Reshaping a minibinder for a heme NO-binding domain

The starting design is a 66-residue minibinder that lays two helices against its target, the heme NO-binding domain-containing protein from Lewinella sp. W8. Every structure here is a computed model of the complex, and every binding outcome is a prediction, not a measurement.

Target sequence: MFSFVVRTAQNMKGIVFTEFLDMVEREFGEITVEEVIDGAEVPSGGAYTAVGSYPASEMVQLVSTLSKHQQIPVSTLLEKFGHSLFLGLHRNYPHFFESGDLFEFLASIHTYIHVEVKKLYRDAELPSLVVLDHQPNRLVLLYESPRKMADLARGLLQASIDHYPEQEVQLEEEWLDDTGGKVQFTLIR

Starting design: NNDGDGSEEARRAMFEAMKENLEDLLELVEELAEEEGISVDDPEVKEMKQELVDLMIVEYLRYAFQ

The predicted pose of the binder on its target:
């Protein structure tokens, strides 16, 4: 007799399920939501509430069913779903404007993220954002990553500068290789 | 800390919520791989996990830099 690897009985918060079905409705329409729920044959019958808790196996069946139904790879669906989950939190967690110094904020946030993400996924490849110079009027950051996300880093840095227009910060960049995997950002005010 | 300013507290609360979602998504990736008979050490599985990490970081920074 063959035994599957025993799945740990893990639950997910109901909000994960409601966000998934909301994403399916937005991307594929209400009819697809109904067809995925029916096809997945989940014990809940698709009656999720945000405050509930439900087996992770139901999410597996919903994702697998949607993948087959739409002929979209699971990896593509998980990327869409992850984006929806993380972006959805912006709506539920009000933001207060940062009142401190922009350079202190930028210099400190990389280390915080790096430490906390490694606790969840030790093998994560995180971009290196090294503070090369930190003066009241000048911050120099060395961005280094094999994933070549320098354009995104530039966009985020510029957005943060735009949020603090009174500090009159200018952003300069120097690509240290031809691929964008190593870029020096200089913030000057 | 920012006395009288809730921005750091809001960033911390948001990050903790994102960490919970990331943990659930990473487990979902492994369970979906297992359903397909794919090793969790498979390069495609590792790349999918890495893409979710990248997405979480990007969306957190968008929140933090608003």
């Amino acid at each position: 007799m063959f035994s599957f690897v025993v799945r740990t009985a893990q639950n997910m918060k109901g909000i994960v399920f409601t966000e998934f079905l909301d994403m399916v409705e937005r991307e594929f329409g209400e009819i697809t939501v109904e067809e995925v729920i029916d096809g997945a044959e989940v014990p809940s019958g698709g009656a999720y509430t945000a405050v509930g808790s439900y087996p992770a196996s139901e999410m597996v069946q919903l994702v697998s069913t949607l993948s087959k139904h739409q002929q979209i790879p699971v990896s593509t669906l998980l990327e869409k779903f992850g984006h929806s989950l993380f972006l959805g939190l912006h709506r539920n967690y009000p933001h207060f404007f940062e009142s401190g110094d922009l350079f202190e904020f930028l210099a400190s946030i990389h280390t915080y993220i790096h430490v906390e993400v490694k606790k969840l996924y030790r093998d994560a490849e995180l971009p290196s954002l090294v503070v090369l110079d930190h003066q009241p009027n000048r911050l120099v950051l060395l961005y280094e990553s094999p994933r070549k996300m320098a354009d995104l880093a530039r966009g985020l840095l510029q957005a943060s500068i735009d949020h603090y227009p009174e500090q009159e910060v200018q952003l300069e960049e120097e690509w240290l290789d031809d691929t964008g995997g190593k870029v020096q950002f200089t913030l000057i005010r | 800390n920012n006395d009288g300013d809730g921005s750091e507290e809001a960033r911390r609360a948001m990050f903790e919520a994102m960490k919970e979602n990331l943990e659930d998504l990473l487990e979902l990736v492994e369970e979906l791989a297992e359903e397909e008979g794919i090793s969790v050490d498979d390069p495609e599985v590792k790349e999918m996990k890495q893409e979710l990490v990248d997405l979480m970081i990007v969306e957190y920074l968008r929140y933090a830099f608003q």

On the binder's first helix, M14, M18, L22 and L25 cover a largely hydrophobic stretch around target L85, F86 and L89. The second helix also meets target F86, and extends toward target F105 and I113. Salt bridges join binder R11, K19 and D54 to target E98, E116 and R147, respectively. Each trial makes substitutions in the best binder so far, called the baseline.

Trial 1 makes E23S and E35R on the first helix, where E23 rests against target L120 and E35 grazes target Q61. The variant is predicted to associate more readily than the starting design and becomes the baseline. S23 keeps the contact with target L120, R35 brushes target V60 and S64, and binder E20 now packs against target K13. Reducing the charge of an acidic helix may help, but these light contacts offer no clear explanation.

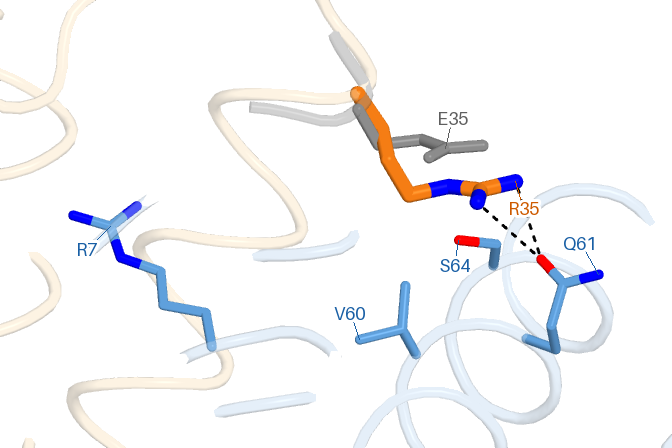
E35R near target V60, Q61 and S64, with the old side chain gray, the new one orange and target residues blue. Dashes in these pictures mark polar contacts in a single prediction; the description keeps to bonds found in a majority of the models.

Trial 2 pairs F15M with A64V. F15, on the first helix, lies against target Y112, I113 and E116, while A64, near the end of the second, meets target F105. The predicted outcome is an improvement, and both substitutions are carried forward. M15 keeps the same partners, and V64 reaches target F96 as well as F105. Valine may fill space between these rings, and flexible methionine may fit more easily, though their effects cannot be separated.

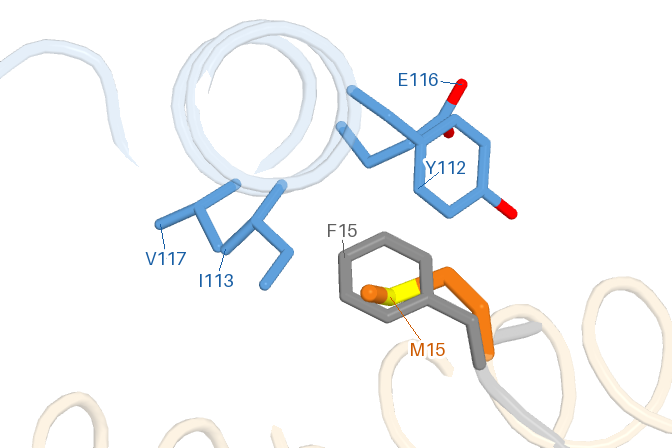
F15M beside target Y112, I113, E116 and V117.

Trial 3 makes M56R and E59I on the second helix. Both original residues touch target F86, and E59 also hydrogen-bonds to target H83 and, through its backbone, to target H90. Relative to the baseline, predicted binding deteriorates sharply, so neither is kept. The variant cannot be placed reliably on the target. Putting a charge beside an aromatic surface while removing a histidine's polar partner is a plausible cause.

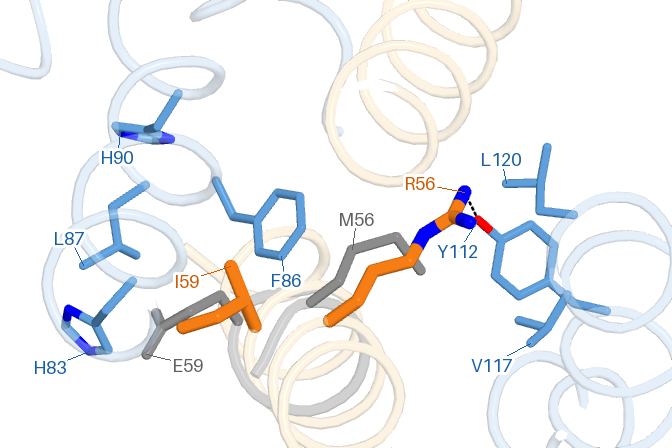
E59I and M56R with target H83, F86, H90 and V117.

Trial 4 tests V29H and Y63R. V29 skims target L78, while Y63 sits among target H90, Y93 and F96 and hydrogen-bonds to the backbone of target P94. In modelled binding, the variant greatly underperforms the baseline. H29 presses against target L78, R63 bonds to the backbone of target Y93 instead, and binder M14 loses target L89 and H90. Arginine may be a poor replacement for a ring in this aromatic cluster, and histidine may be too polar beside leucine.

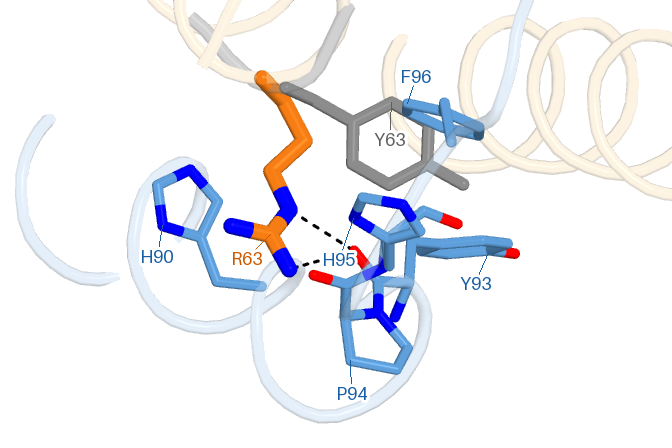
Y63R among target H90, Y93, P94 and F96.

Trial 5 introduces D24N and E51V. D24 touches target M12, and E51 lies near the like charge of target E79. With these substitutions, predicted binding appears essentially unaffected, and the baseline stays. N24 still meets target M12, and V51 packs against target E79. Removing an apparent repulsion brings no net benefit here, perhaps because water already screens it.

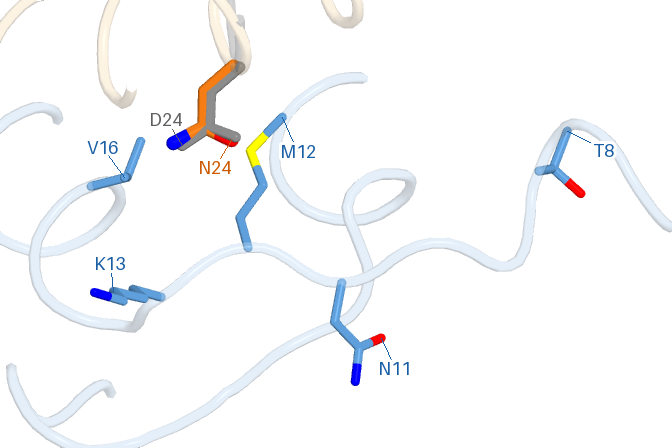
D24N near target M12, K13 and V16.

Trial 6 combines S7G, M14F and R35Q along the first helix. S7 touches target F96 and bonds to the backbone of target F97, M14 nestles against target L89, H90 and Y93, and R35 lies near the positive target K68. Introducing the set is expected to lower binding, so it is dropped. F14 keeps the same neighbors and Q35 bonds to target S64, but G7 scarcely reaches target F96, and binder E59 trades its hydrogen bond to target H83 for one to target H90. Glycine may loosen the helix, and the rigid ring may shift nearby packing.

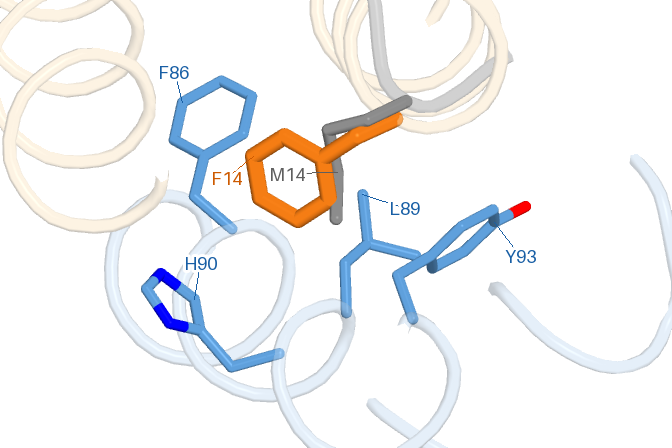
M14F against target F86, L89, H90 and Y93.

Trial 7 places M48D and V53P in the second helix. M48 contacts target S75 and L78, and V53 contacts target Y121 and A124. The variant is predicted to associate far less readily than the baseline, and no dependable arrangement of the complex emerges. Proline probably disrupts the helix's backbone hydrogen bonding, while aspartate puts a charge where a nonpolar chain fitted.

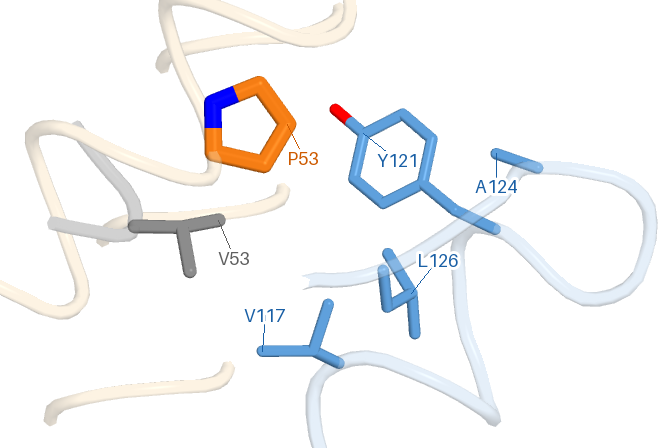
V53P near target V117, Y121, A124 and L126.

Trial 8 makes L22R and E59K, one on each helix. L22 lies against target F86 and L120, while E59 engages target H83, F86 and H90. The computed outcome is a steep decline, with no trustworthy binding geometry. Long, positively charged side chains likely suit the surface around target F86 poorly, and lysine cannot accept a hydrogen bond as glutamate can.

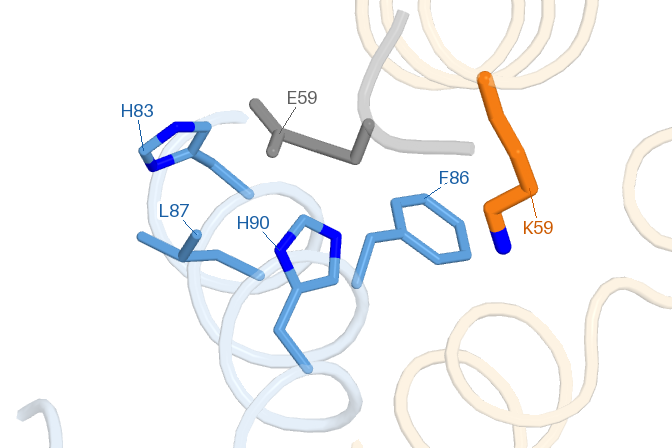
E59K, with the variant overlaid on the baseline's pose, near target H83, F86, L87 and H90.

Trial 9 changes neighbors on the first helix with A17E and M18K. A17 faces target L89 and Y93, and M18 covers target F86 and L89. Against the baseline, predicted binding deteriorates severely. The variant's placement is too uncertain to read contacts from, but the cost of burying charges against this hydrophobic patch is a likely reason.

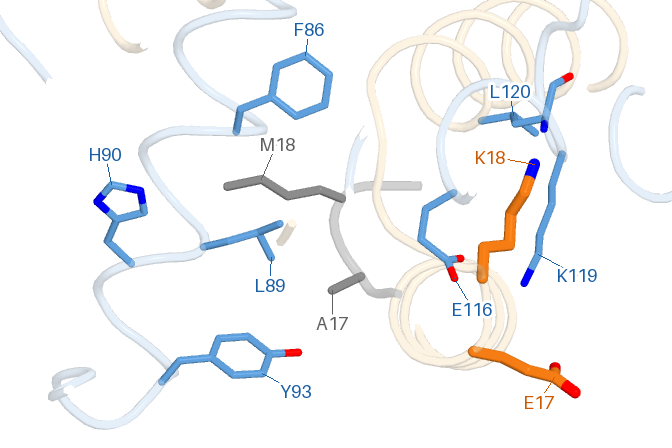
M18K and A17E, superimposed on the baseline's pose, near target F86, L89 and Y93.

Trial 10 tries L25Y and Y63W. L25 fits against target F81, L85 and F86, and Y63 occupies the site formed by target H90, Y93, P94 and F96. The variant's modelled binding falls far short of the baseline's. Y25 hydrogen-bonds to the backbone at target L78 and G82, and W63 to that of target Y93, but binder N21 loses target F86 and binder L55 loses target E79. The larger rings may disturb more packing than their new bonds repay.

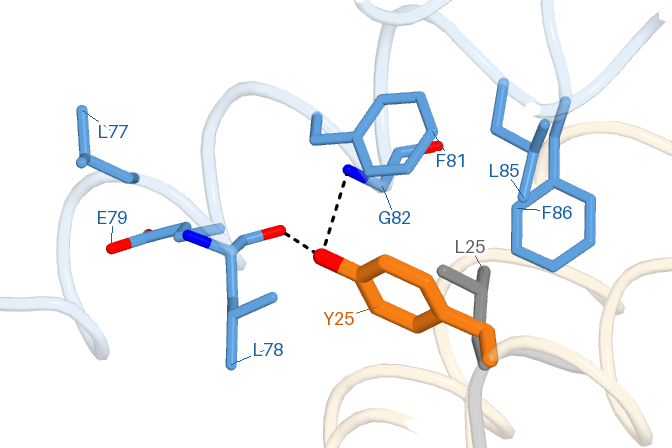
L25Y among target L78, F81, G82, L85 and F86.

Trial 11 combines M15L, E27D and F65I. M15 touches target Y112, I113 and E116, E27 has no consistent partner, and F65 lies against target F105, L106 and S160. With these substitutions, predicted binding appears greatly diminished. L15 retains only target E116, D27 grazes target Q10, and I65 meets target L156 and S160 but leaves target F105 and L106. The branched replacements may lack the reach of methionine and phenylalanine.

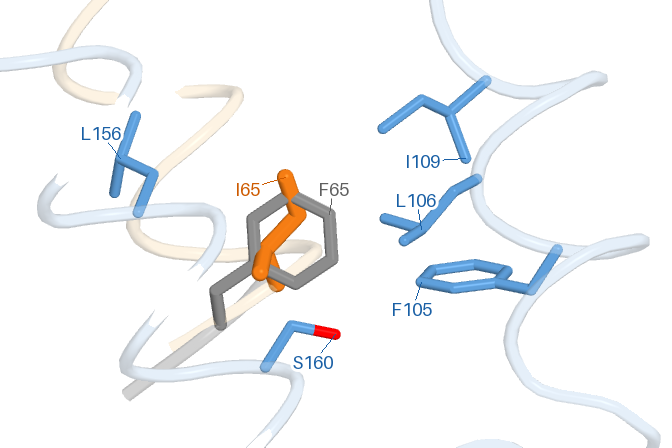
F65I near target F105, L106, L156 and S160.

Trial 12 makes K49L, I57M and Q66H. On the second helix, K49 leans on target Y121 and I57 on target I113 and V117, while the terminal Q66 brushes target H95 and H163. Introducing them is expected to lower binding substantially. The modelled complex is unreliable, so contacts cannot explain the loss or assign it to one substitution.

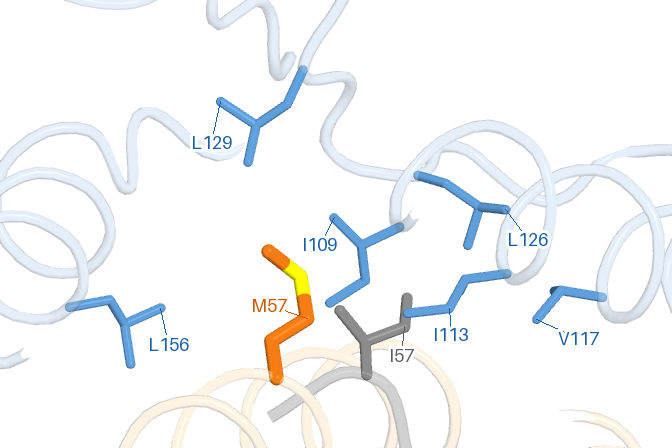
I57M near target I109, I113, V117 and L156.

Trial 13 joins M14F with K19R and L26F. M14 contacts target L89, H90 and Y93, K19 forms a salt bridge with target E116, and L26 touches target Y121. The variant is predicted to associate less readily than the baseline. These contacts all survive, but R19 approaches the positive target K119, binder M15 loses target I113, and binder N21 loses target F86. Added bulk may displace the first helix. Both variants carrying M14F decline, although neither isolates it.

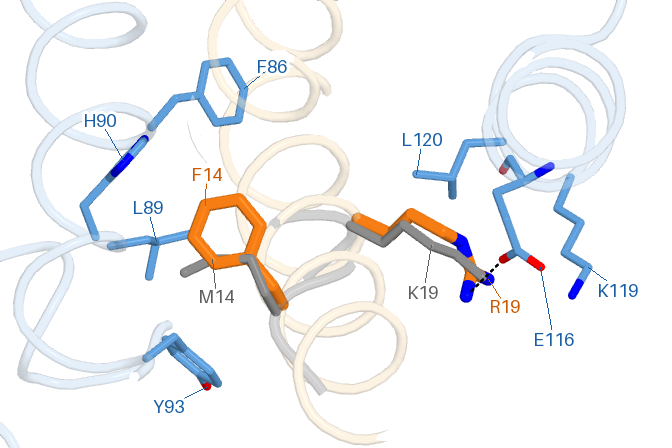
M14F and K19R with target L89, H90, Y93, E116 and K119.

Trial 14 tests R12L, D24T and E59T. R12 just reaches target Y112, D24 rests on target M12, and E59 bonds to target H83 and H90 while touching target F86. The predicted outcome is a large decline. L12 packs against target Y112 and T24 adds target V16, but T59 keeps only target F86. Threonine is probably too short to reach target H83. Every replacement of E59 accompanies a large loss, though always alongside other substitutions.

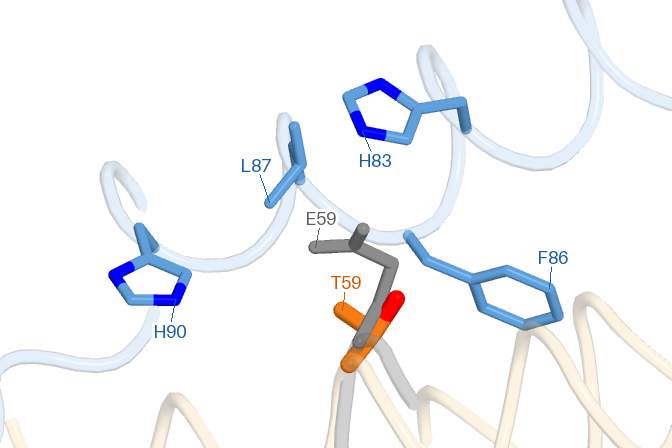
E59T beside target H83, F86, L87 and H90.

Trial 15 makes N21L, E31L and Q50N. On the first helix, N21 lies against target L85 and F86, and E31 skims target Q10, A56, S57 and V60. On the second, Q50 touches target R147 and bonds to the backbone of target E125. Predicted binding improves, and this variant becomes the baseline. L21 settles against target L85 and L89, L31 meets target R7 and V60, and N50 preserves the glutamine's contacts. The leucines plausibly match their nonpolar neighbors better, but no single substitution can take the credit.

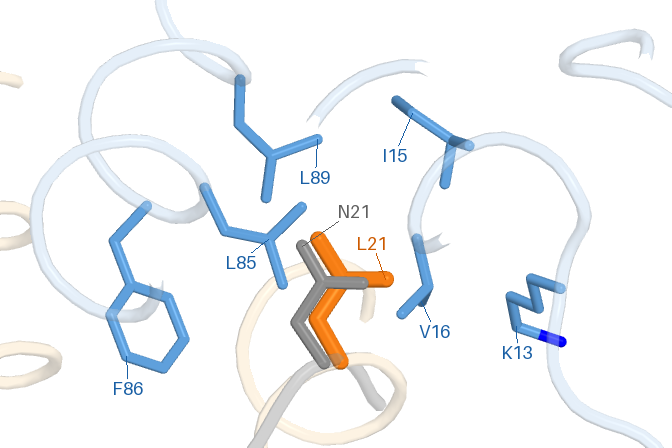
N21L near target L85, F86 and L89.

The best design overall carries F15M, N21L, E23S, E31L, E35R, Q50N and A64V. It is predicted to bind far better than the starting design, and its interface is modelled with confidence.

Final design: NNDGDGSEEARRAMMEAMKELLSDLLELVELLAEREGISVDDPEVKEMKNELVDLMIVEYLRYVFQ

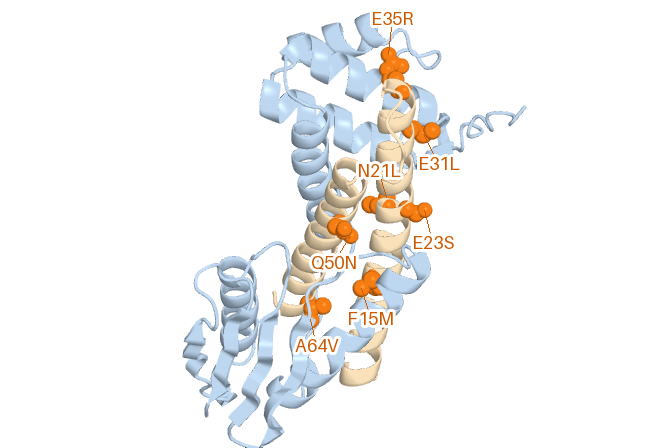
The final complex, with the target pale blue, the binder pale orange and side chains that differ from the start as orange spheres.

For this target, the predictions favor a nonpolar face over target F81, L85, F86 and L89, supplied by binder M14, A17, M18, L21, L22, L25, L55 and M56. They also favor glutamate at binder position 59 to engage target H83, tyrosine at 63 beside target H90 and Y93, methionine at 15 to span target Y112 and I113, and valine at 64 and phenylalanine at 65 against target F105. Toward the edges, the best design has a small polar residue at binder position 23, leucine at 31, arginine at 35 and an amide at 50, and it retains the salt bridges of binder R11, K19 and D54.

Because the substitutions come in groups, each preference is an inference. Taken together, the predictions argue against charges in the hydrophobic face, proline within the second helix, larger rings at binder positions 14, 25 and 63, and new contacts that come at the expense of existing packing.